# Reading a minibinder interface on a Schistosoma Mth938 domain

The surface this binder covers is made mostly of loops, bordered by a short stretch of strand and a little helix. It offers a tryptophan, a neighbouring valine and leucine, and several polar side chains. It belongs to our target, an Mth938 domain-containing protein from Schistosoma, and we approach it with a 64-residue helical minibinder.

Target sequence: MSQCSPLIKNMSWGSITVETISEDGTINPNKLITYRDAKLWPNGSRAWDWNESGTGHFAGIQKQDVDELLSYKPNIIILSKGVLSQLKVSQSLIDYINQSNPHIKVMVETSKKAFKLYNEYAIQGERVAALIHTTC

Starting binder sequence: MTPEEERLLDGMYEGLSYIIRNNPEYTPDDLEELIDIAVDFTFDDEDEAEAMARYLMARFRRAQ

In silico complex, binder last:
């Protein structure tokens, strides 16, 4: 089963390092990129900038953050609530995802569990996407 | 301590301070647990993680 979602290679406080995508659209395991917080999806990743959507620890993950992931047609979305579980993930956000995408598996996990689960699905060749917060 | 380690610990201290400021009901035991989670997330070596946890606890005690 061929991998389409880039692996997370390392995480620490304030840092996440992931595989990049080659010019031909395939995973490049030998060239890595590091973010503070990350959006990950099949065949891609980018920095997760909370200022784009108004995400905050109290406001929680916003619809705009997940809309981008949904556009890449994942089968699994993992939402990190942070290392210390301080990032709110509301039931209304989960309901929003499932209302328009009833077959997507949505998981809400600490950053440590999100790292492990994301990589397990990615290695199996699943179309897994994630929002990963590497601090609180 | 290396400059990189100092940077990581400063970031953890700031994040933990934010949490404590917004959750005044948290006890010292709650703070110790949060510190342990943060250092274990960042430092693979058990002895190093324990030393960094002691450093953060001491820093919080000095800040009152």
């Amino acid at each position: 089963m061929s991998q389409c979602s880039p692996l997370i290679k390392n995480m620490s406080w304030g840092s996440i390092t992931v595989e990049t995508i080659s010019e031909d659209g395939t995973i490049n395991p030998n060239k890595l990129i590091t973010y503070r917080d990350a959006k990950l999806w099949p065949n891609g990743s980018r920095a997760w900038d909370w200022n784009e959507s108004g995400t905050g620890h109290f406001a929680g993950i916003q619809k705009q953050d997940v809309d981008e992931l949904l556009s890449y047609k994942p089968n699994i979305i993992i939402l990190s609530k942070g290392v210390l579980s301080q990032l709110k993930v509301s039931q209304s956000l989960i309901d929003y995802i499932n209302q328009s995408n009833p077959h997507i598996k949505v998981m809400v996990e600490t950053s440590k569990k999100a790292f492990k689960l994301y990589n397990e699905y990615a290695i199996q060749g699943e179309r897994v996407a994630a929002l990963i917060h590497t601090t609180c | 301590m290396t400059p990189e380690e100092e940077r990581l610990l400063d970031g953890m201290y700031e994040g933990l301070s934010y949490i404590i400021r917004n959750n005044p009901e948290y006890t010292p035991d709650d703070l110790e647990e949060l510190i342990d989670i943060a250092v274990d997330f960042t430092f693979d070596d058990e002895d190093e993680a324990e030393a960094m946890a002691r450093y953060l606890m001491a820093r919080f005690r000095r800040a009152q």

Every structure and outcome here is a model's prediction, and none has been checked by experiment. Each candidate is made from the best design so far, the baseline, and compared with it. Edits are always to the binder.

## 1. E25Q

Binder Glu25 sits in a loop and makes no lasting contact with the target. How would E25Q change the interaction?

Result: It likely wouldn't change it, and the baseline stays. Gln25 also makes no lasting contact, which probably explains why removing the charge matters so little.

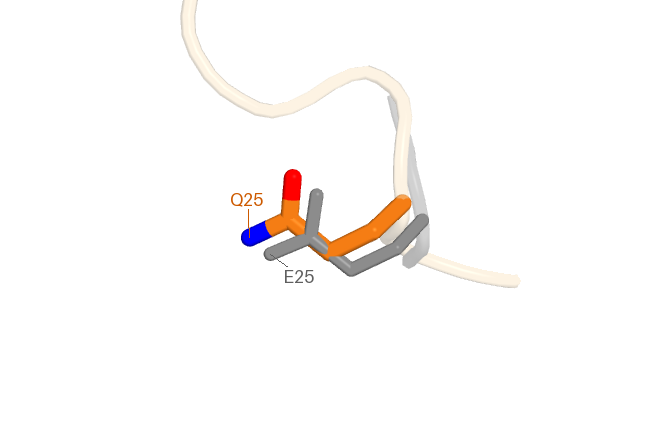
E25Q is shown with the old side chain gray and the new one orange; target residues, blue in close-ups, are too distant to appear here. Only one of the repeated predictions is pictured each time, with dashes for its possible hydrogen bonds; the text counts only contacts that most of the models share.

## 2. Y18E/I37F

On the binder's first helix, Tyr18 grazes target His57; on its second, Ile37 rests against target Leu84. Is Y18E/I37F better, worse or a tie?

Result: Far worse, by prediction. The candidate cannot be placed reliably on the target, so we have no new contacts to read. Either the added charge or the bulkier ring might be responsible.

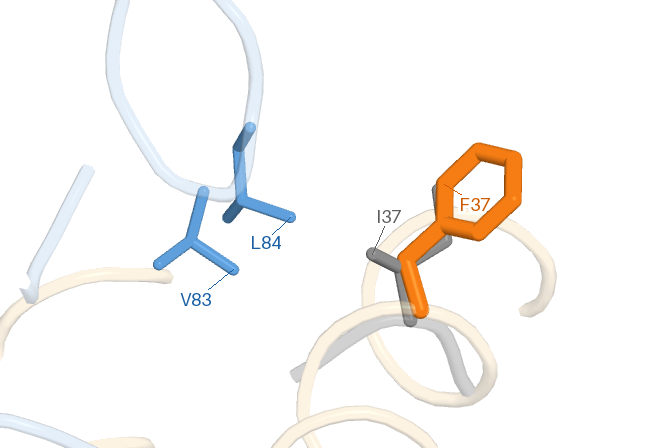
I37F is shown with target Val83 and Leu84.

## 3. M12I

Binder Met12, in the first helix, lies against target Trp13. Does M12I lose or gain affinity?

Result: It gains predicted affinity and becomes the baseline. Ile12 still meets Trp13, while binder Thr42 trades its hydrogen bond to that residue's backbone for packing against it. Isoleucine is shorter and less flexible than methionine, so it may give the tryptophan ring a firmer nonpolar seat.

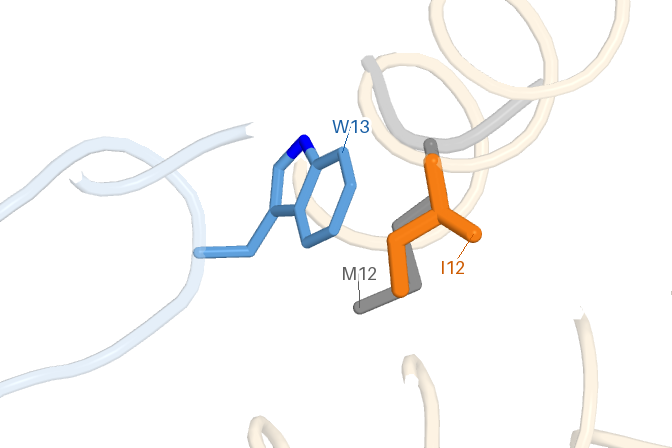
M12I is shown with target Trp13.

## 4. Y18W

Binder Tyr18 only brushes target His57. What verdict would you give Y18W?

Result: Neutral; predicted binding is flat, and the baseline keeps tyrosine. The larger Trp18 reaches target His57, Phe58 and Gln86. The contacts do not explain why this brings no gain, and they remind us that touching more surface need not improve a design.

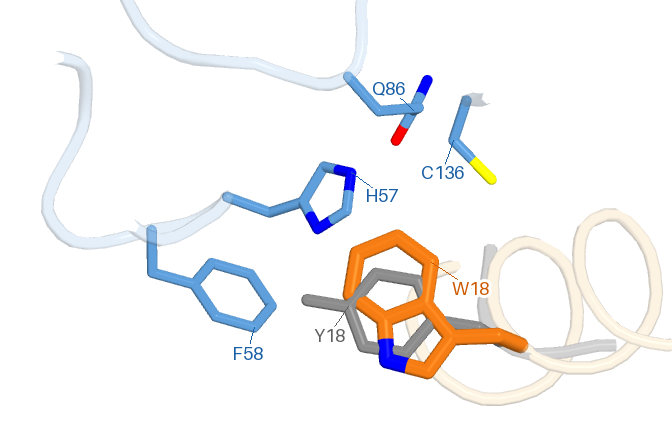
Y18W is shown with target His57, Phe58, Gln86 and Cys136.

## 5. L34I

Binder Leu34, in the second helix, leans on target Leu84. Should we expect L34I to keep, gain or lose binding?

Result: It is predicted to lose binding, so leucine stays. Ile34 still touches Leu84, but binder Phe41 now meets target Ser111 and Lys112, and binder Thr42 returns from packing on target Trp13 to bonding with its backbone. Isoleucine branches closer to the backbone than leucine does, which may shift how this helix sits.

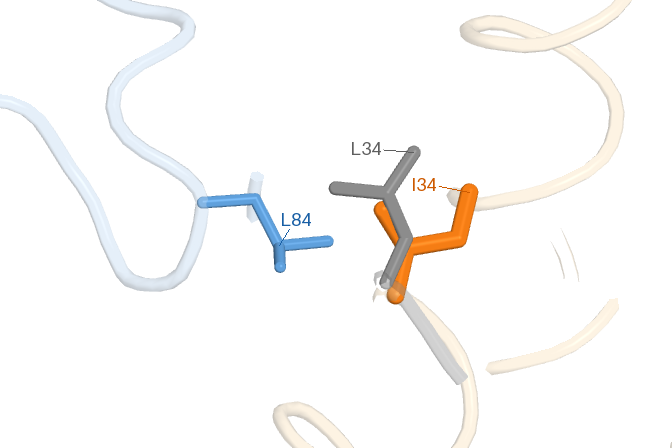
L34I is shown with target Leu84.

## 6. L16F/F41L

Binder Leu16, in the first helix, skims target Leu84. Binder Phe41, in the second, nestles among target Met11, Ser12, Trp13 and Val83. How would L16F/F41L change the interaction?

Result: It would weaken it greatly, the model predicts. Phe16 packs against Leu84, but Leu41 misses Trp13, and binder Leu8 and Thr42 also stop packing there. Losing the broad ring at 41 is a plausible cause, though extra bulk at 16 could contribute.

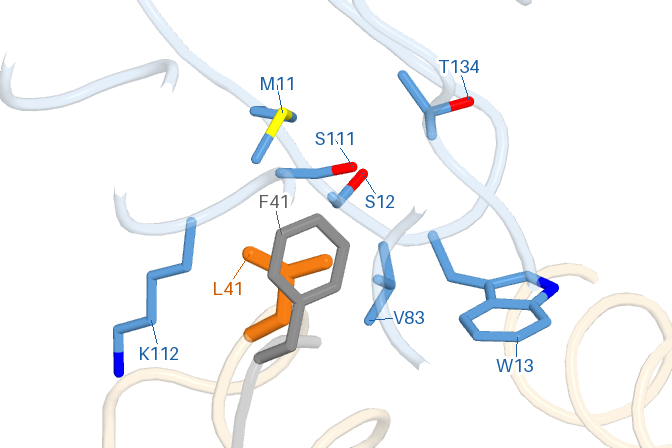
F41L is shown with target residues including Met11, Ser12, Trp13 and Val83.

## 7. Y18H/F41Q

Binder Tyr18 is at the fringe of target His57, and binder Phe41 covers target Met11, Ser12, Trp13 and Val83. Which tag fits Y18H/F41Q: better, worse or tie?

Result: Far worse in the prediction, with no dependable bound arrangement. Polar glutamine is probably a poor substitute for a ring in largely nonpolar surroundings, although we cannot separate its effect from that of His18.

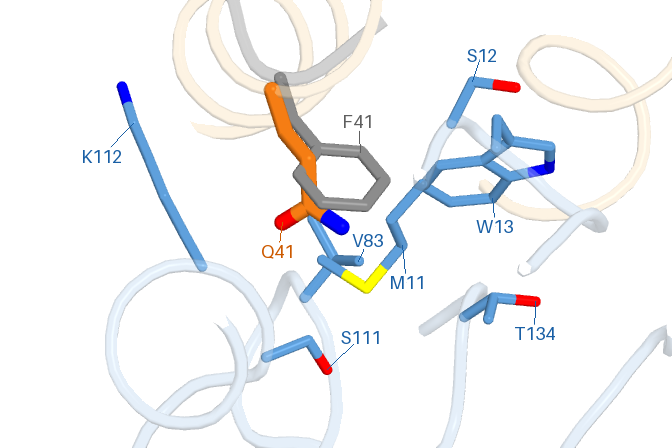
F41Q is shown with target residues including Met11, Ser12, Trp13 and Val83.

## 8. L8I/I12L

Binder Leu8 and Ile12, a helical turn apart, both press on target Trp13. Does exchanging them, as L8I/I12L, lose or gain affinity?

Result: It loses a great deal of predicted affinity. Leu12 still meets Trp13, but Ile8 has no stable contact, and binder Thr42 loses its packing there. The composition is unchanged, which suggests that side-chain shape matters around this tryptophan.

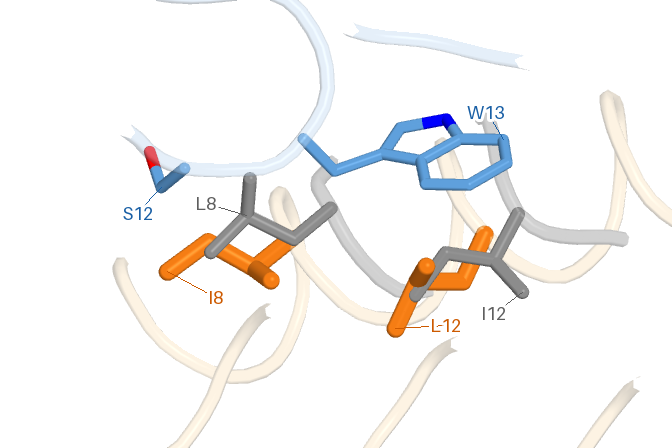
L8I and I12L are shown with target Ser12 and Trp13.

## 9. I19L/L34I

Binder Ile19, in the first helix, fits against target Leu84, Gln86 and Cys136, and binder Leu34 shares Leu84. What is your verdict on I19L/L34I?

Result: Unfavourable; predicted binding goes down. Leu19 keeps only Gln86, Ile34 stays on Leu84, and binder Leu8 and Thr42 lose their packing on target Trp13. Since L34I is already harmful alone, we cannot tell how much the thinner contact at 19 costs.

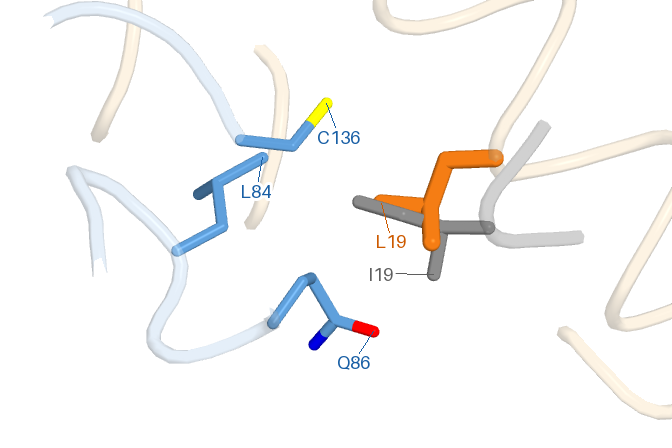
I19L is shown with target Leu84, Gln86 and Cys136.

## 10. G11W/F41V

Binder Gly11, in the first helix, makes a backbone hydrogen bond to target Trp13. Binder Phe41 spans target Met11, Ser12, Trp13 and Val83. Will G11W/F41V keep, gain or lose binding?

Result: It is expected to lose binding heavily. Trp11 reaches target Trp13, Gly14, Arg36 and Thr135, while Val41 retains only Val83. Valine may leave a hollow where the ring sat, and the new tryptophan may crowd the close approach that glycine allows.

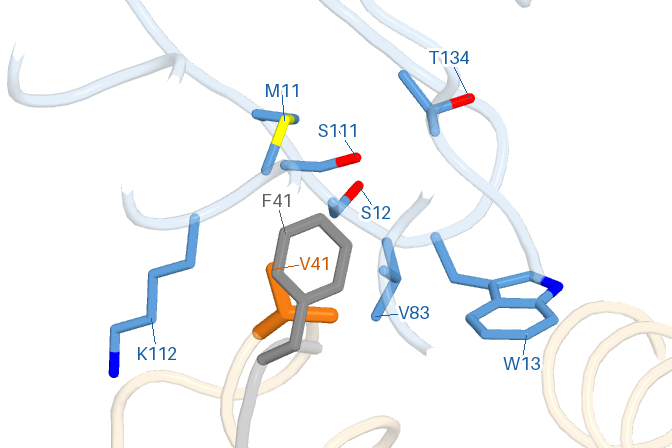
F41V is shown with target residues including Met11, Ser12, Trp13 and Val83.

## 11. L8Q

Binder Leu8 lays its nonpolar side chain against target Trp13. How would L8Q change the interaction?

Result: It would weaken the modelled interaction, so Leu8 stays. Gln8 leaves Trp13 and forms a hydrogen bond to target Ser12. Such a bond must compete with water, and it apparently does not repay the lost nonpolar packing.

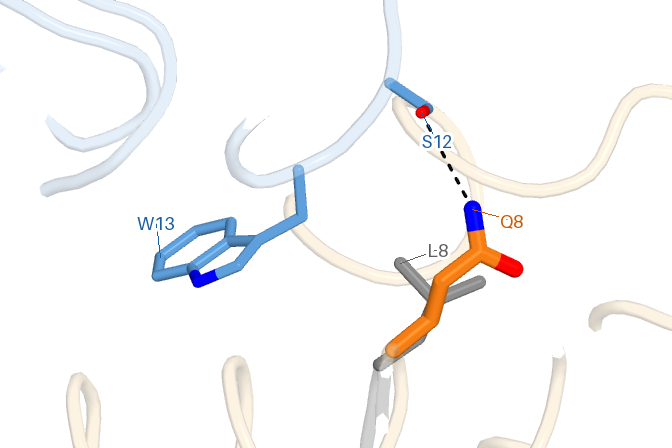
L8Q is shown with target Ser12 and Trp13.

## 12. E4R/L16I

Binder Glu4, early in the first helix, has no persistent target contact, and binder Leu16 only just reaches target Leu84. Would you tag E4R/L16I better, worse or a tie?

Result: Better, by prediction, and both edits join the baseline. Arg4 grazes target Ser12, Ile16 settles against Leu84, and binder Phe41 adds contact with target Lys112. Closer packing at 16 is a reasonable explanation, but the charge reversal at 4 could also help.

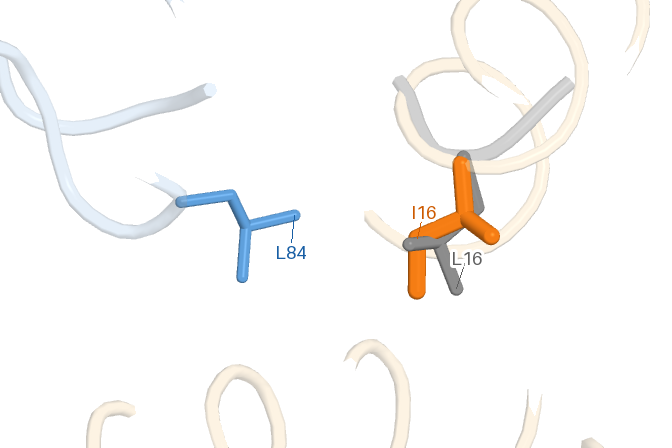
L16I is shown with target Leu84.

## 13. G15L/T42H

Binder Gly15, in the first helix, lightly touches target Cys136. Binder Thr42, in the second, rests on target Trp13. Does G15L/T42H lose or gain affinity?

Result: It loses much of its predicted affinity, and the model finds no trustworthy placement. Leucine may not fit where glycine lets the helix lie near the target, and histidine may be too large at 42. Either could be enough.

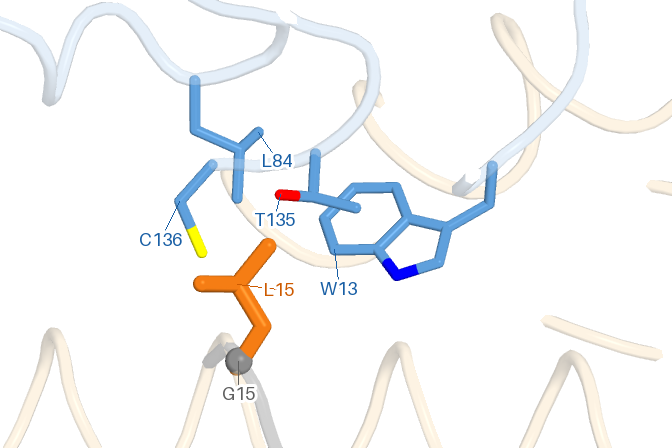
G15L is shown with target Trp13, Leu84, Thr135 and Cys136, with the candidate laid onto the earlier design's pose.

## 14. E32R/L34S

In the binder's second helix, Glu32 has no regular target partner, while Leu34 touches target Leu84. What verdict does E32R/L34S deserve?

Result: Neutral; computed binding is flat, and neither edit is kept. Arg32 finds no partner either, and Ser34 still touches Leu84. Binder Tyr18 now packs against target His57, and binder Thr42 bonds to the backbone of target Trp13. Position 34 may not need a large nonpolar side chain.

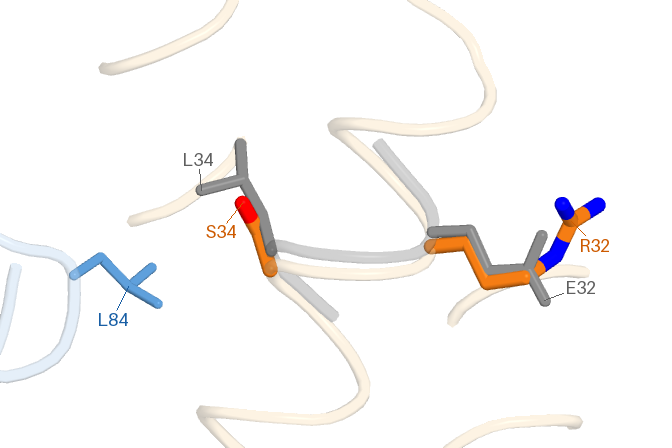
E32R and L34S are shown with target Leu84.

## 15. Y18W/I20L

Binder Tyr18 now brushes target Phe58, while Ile20, on the same helix, has no sustained target contact. Do you expect Y18W/I20L to keep, gain or lose binding?

Result: It is predicted to gain binding, and both edits are carried forward. Trp18 lies against target His57, Phe58 and Gln86, Leu20 stays off the interface, and binder Thr42 adds a hydrogen bond to the backbone of target Trp13. Recall that Y18W alone ties on an earlier baseline. The larger ring may need Leu20 or the intervening edits to pay off, or Leu20 may help by steadying the helix.

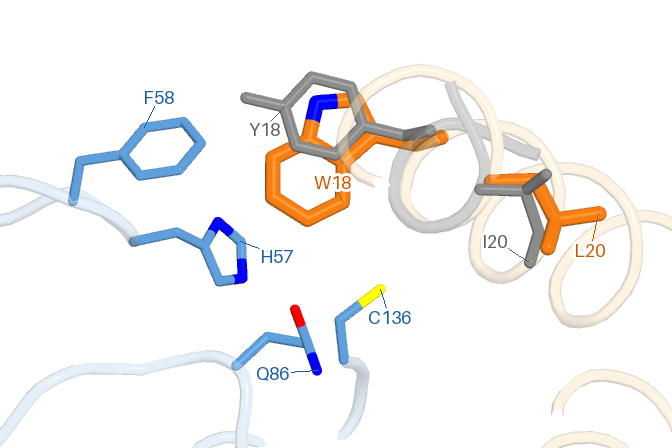
Y18W and I20L are shown with target His57, Phe58, Gln86 and Cys136.

## 16. L34S

Binder Leu34 still sits against target Leu84. How would L34S alone change the interaction?

Result: It is predicted to leave it much the same, and the baseline keeps leucine. Ser34 maintains the Leu84 contact. With serine tolerated and isoleucine penalised, this position seems more sensitive to branching near the backbone than to lost bulk.

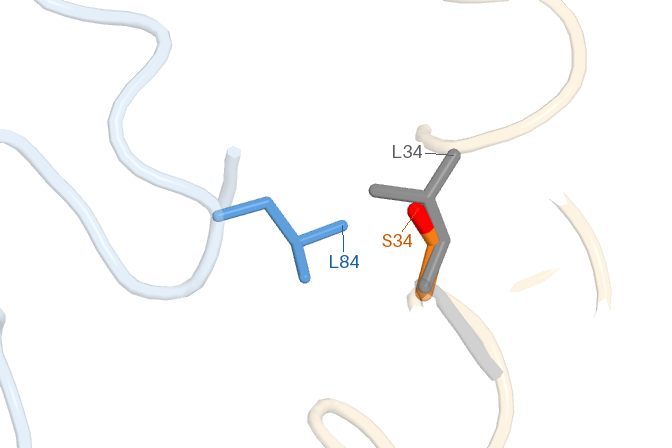
L34S is shown with target Leu84.

## 17. T42Y

Binder Thr42 both packs against target Trp13 and hydrogen-bonds to its backbone. Is T42Y better, worse or a tie?

Result: Far worse, the model predicts. Tyr42 keeps both interactions and adds target Ser12, but its neighbours suffer: binder Ala38 loses Trp13, and binder Phe41 loses Ser12 and Trp13. The large ring probably props the second helix away from the target.

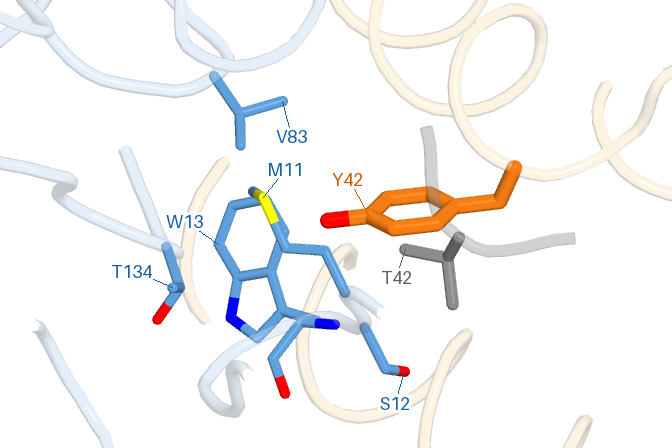
T42Y is shown with target Met11, Ser12, Trp13, Val83 and Thr134.

## 18. I12M/D40Q

Binder Ile12 contacts target Trp13, and binder Asp40, in the second helix, forms a salt bridge with target Lys112. Does I12M/D40Q lose or gain affinity?

Result: Neither gain nor loss is predicted, so the baseline stands. Met12 still meets Trp13, while Gln40 lets go of the target, suggesting that the salt bridge is dispensable. Isoleucine's earlier advantage may depend on its surroundings, or D40Q may offset its removal.

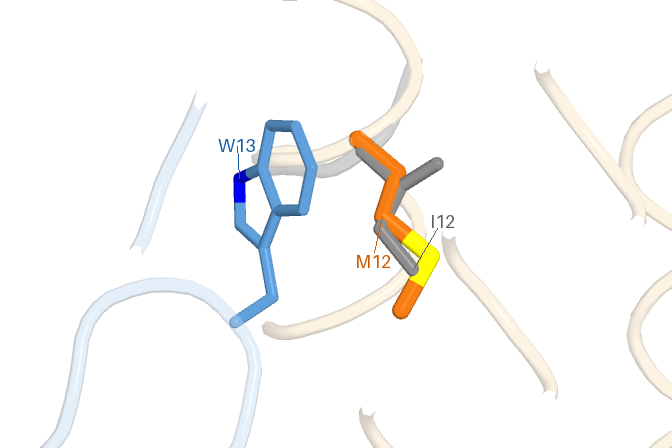
I12M is shown with target Trp13.

## 19. L8V/N23L

Binder Leu8 rests on target Trp13, and Asn23, in a binder loop, grazes target Gln86. What verdict would you give L8V/N23L?

Result: Unfavourable; modelled binding goes down. Leu23 packs against target Phe58 and Gln86, and binder Tyr26 also engages Gln86. However, Val8 scarcely reaches Trp13, binder Ile16 loses target Leu84, and binder Trp18 loses Gln86. The new loop contacts seem not to make up for looser packing along the first helix, though neither edit is tested alone.

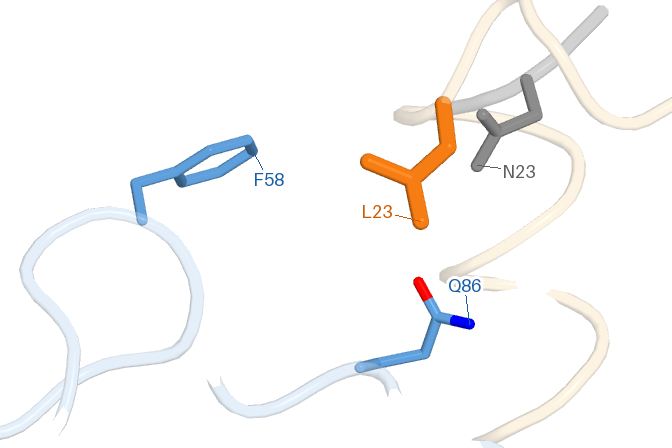
N23L is shown with target Phe58 and Gln86.

## The final design

The best design is candidate 15, which carries E4R/M12I/L16I/Y18W/I20L. It is predicted to bind far better than the starting design, and its interface is modelled with confidence.

Final binder sequence: MTPREERLLDGIYEGISWILRNNPEYTPDDLEELIDIAVDFTFDDEDEAEAMARYLMARFRRAQ

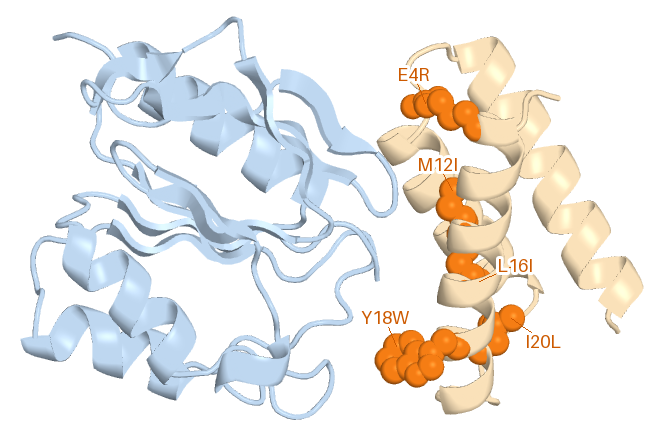
The whole final complex is shown with the target pale blue, the binder pale orange and the side chains that differ from the start as orange spheres.

## What does this target want from a binder?

The predictions favour a closely fitted, mostly nonpolar surround for target Trp13, supplied by binder Leu8, Ile12, Ala38, Phe41 and Thr42, with hydrogen bonds from Gly11 and Thr42. They favour leucine at 8, a compact threonine at 42 and, less firmly, isoleucine at 12. Phenylalanine at 41 and glycine at 11 and 15 look worth keeping: every candidate replacing them fares far worse, though always with two edits at once.

Around target Leu84, they favour aliphatic packing from binder Ile16, Ile19 and Ile37, although no single edit isolates these positions. Position 34 accepts leucine or serine. Binder Trp18 extends the interface to target His57, Phe58 and Gln86, with a gain seen only alongside other edits.

The predictions argue against glutamine at 8, isoleucine at 34 and a bulky ring at 42. Above all, they discourage adding contacts elsewhere at the expense of the packing around target Trp13.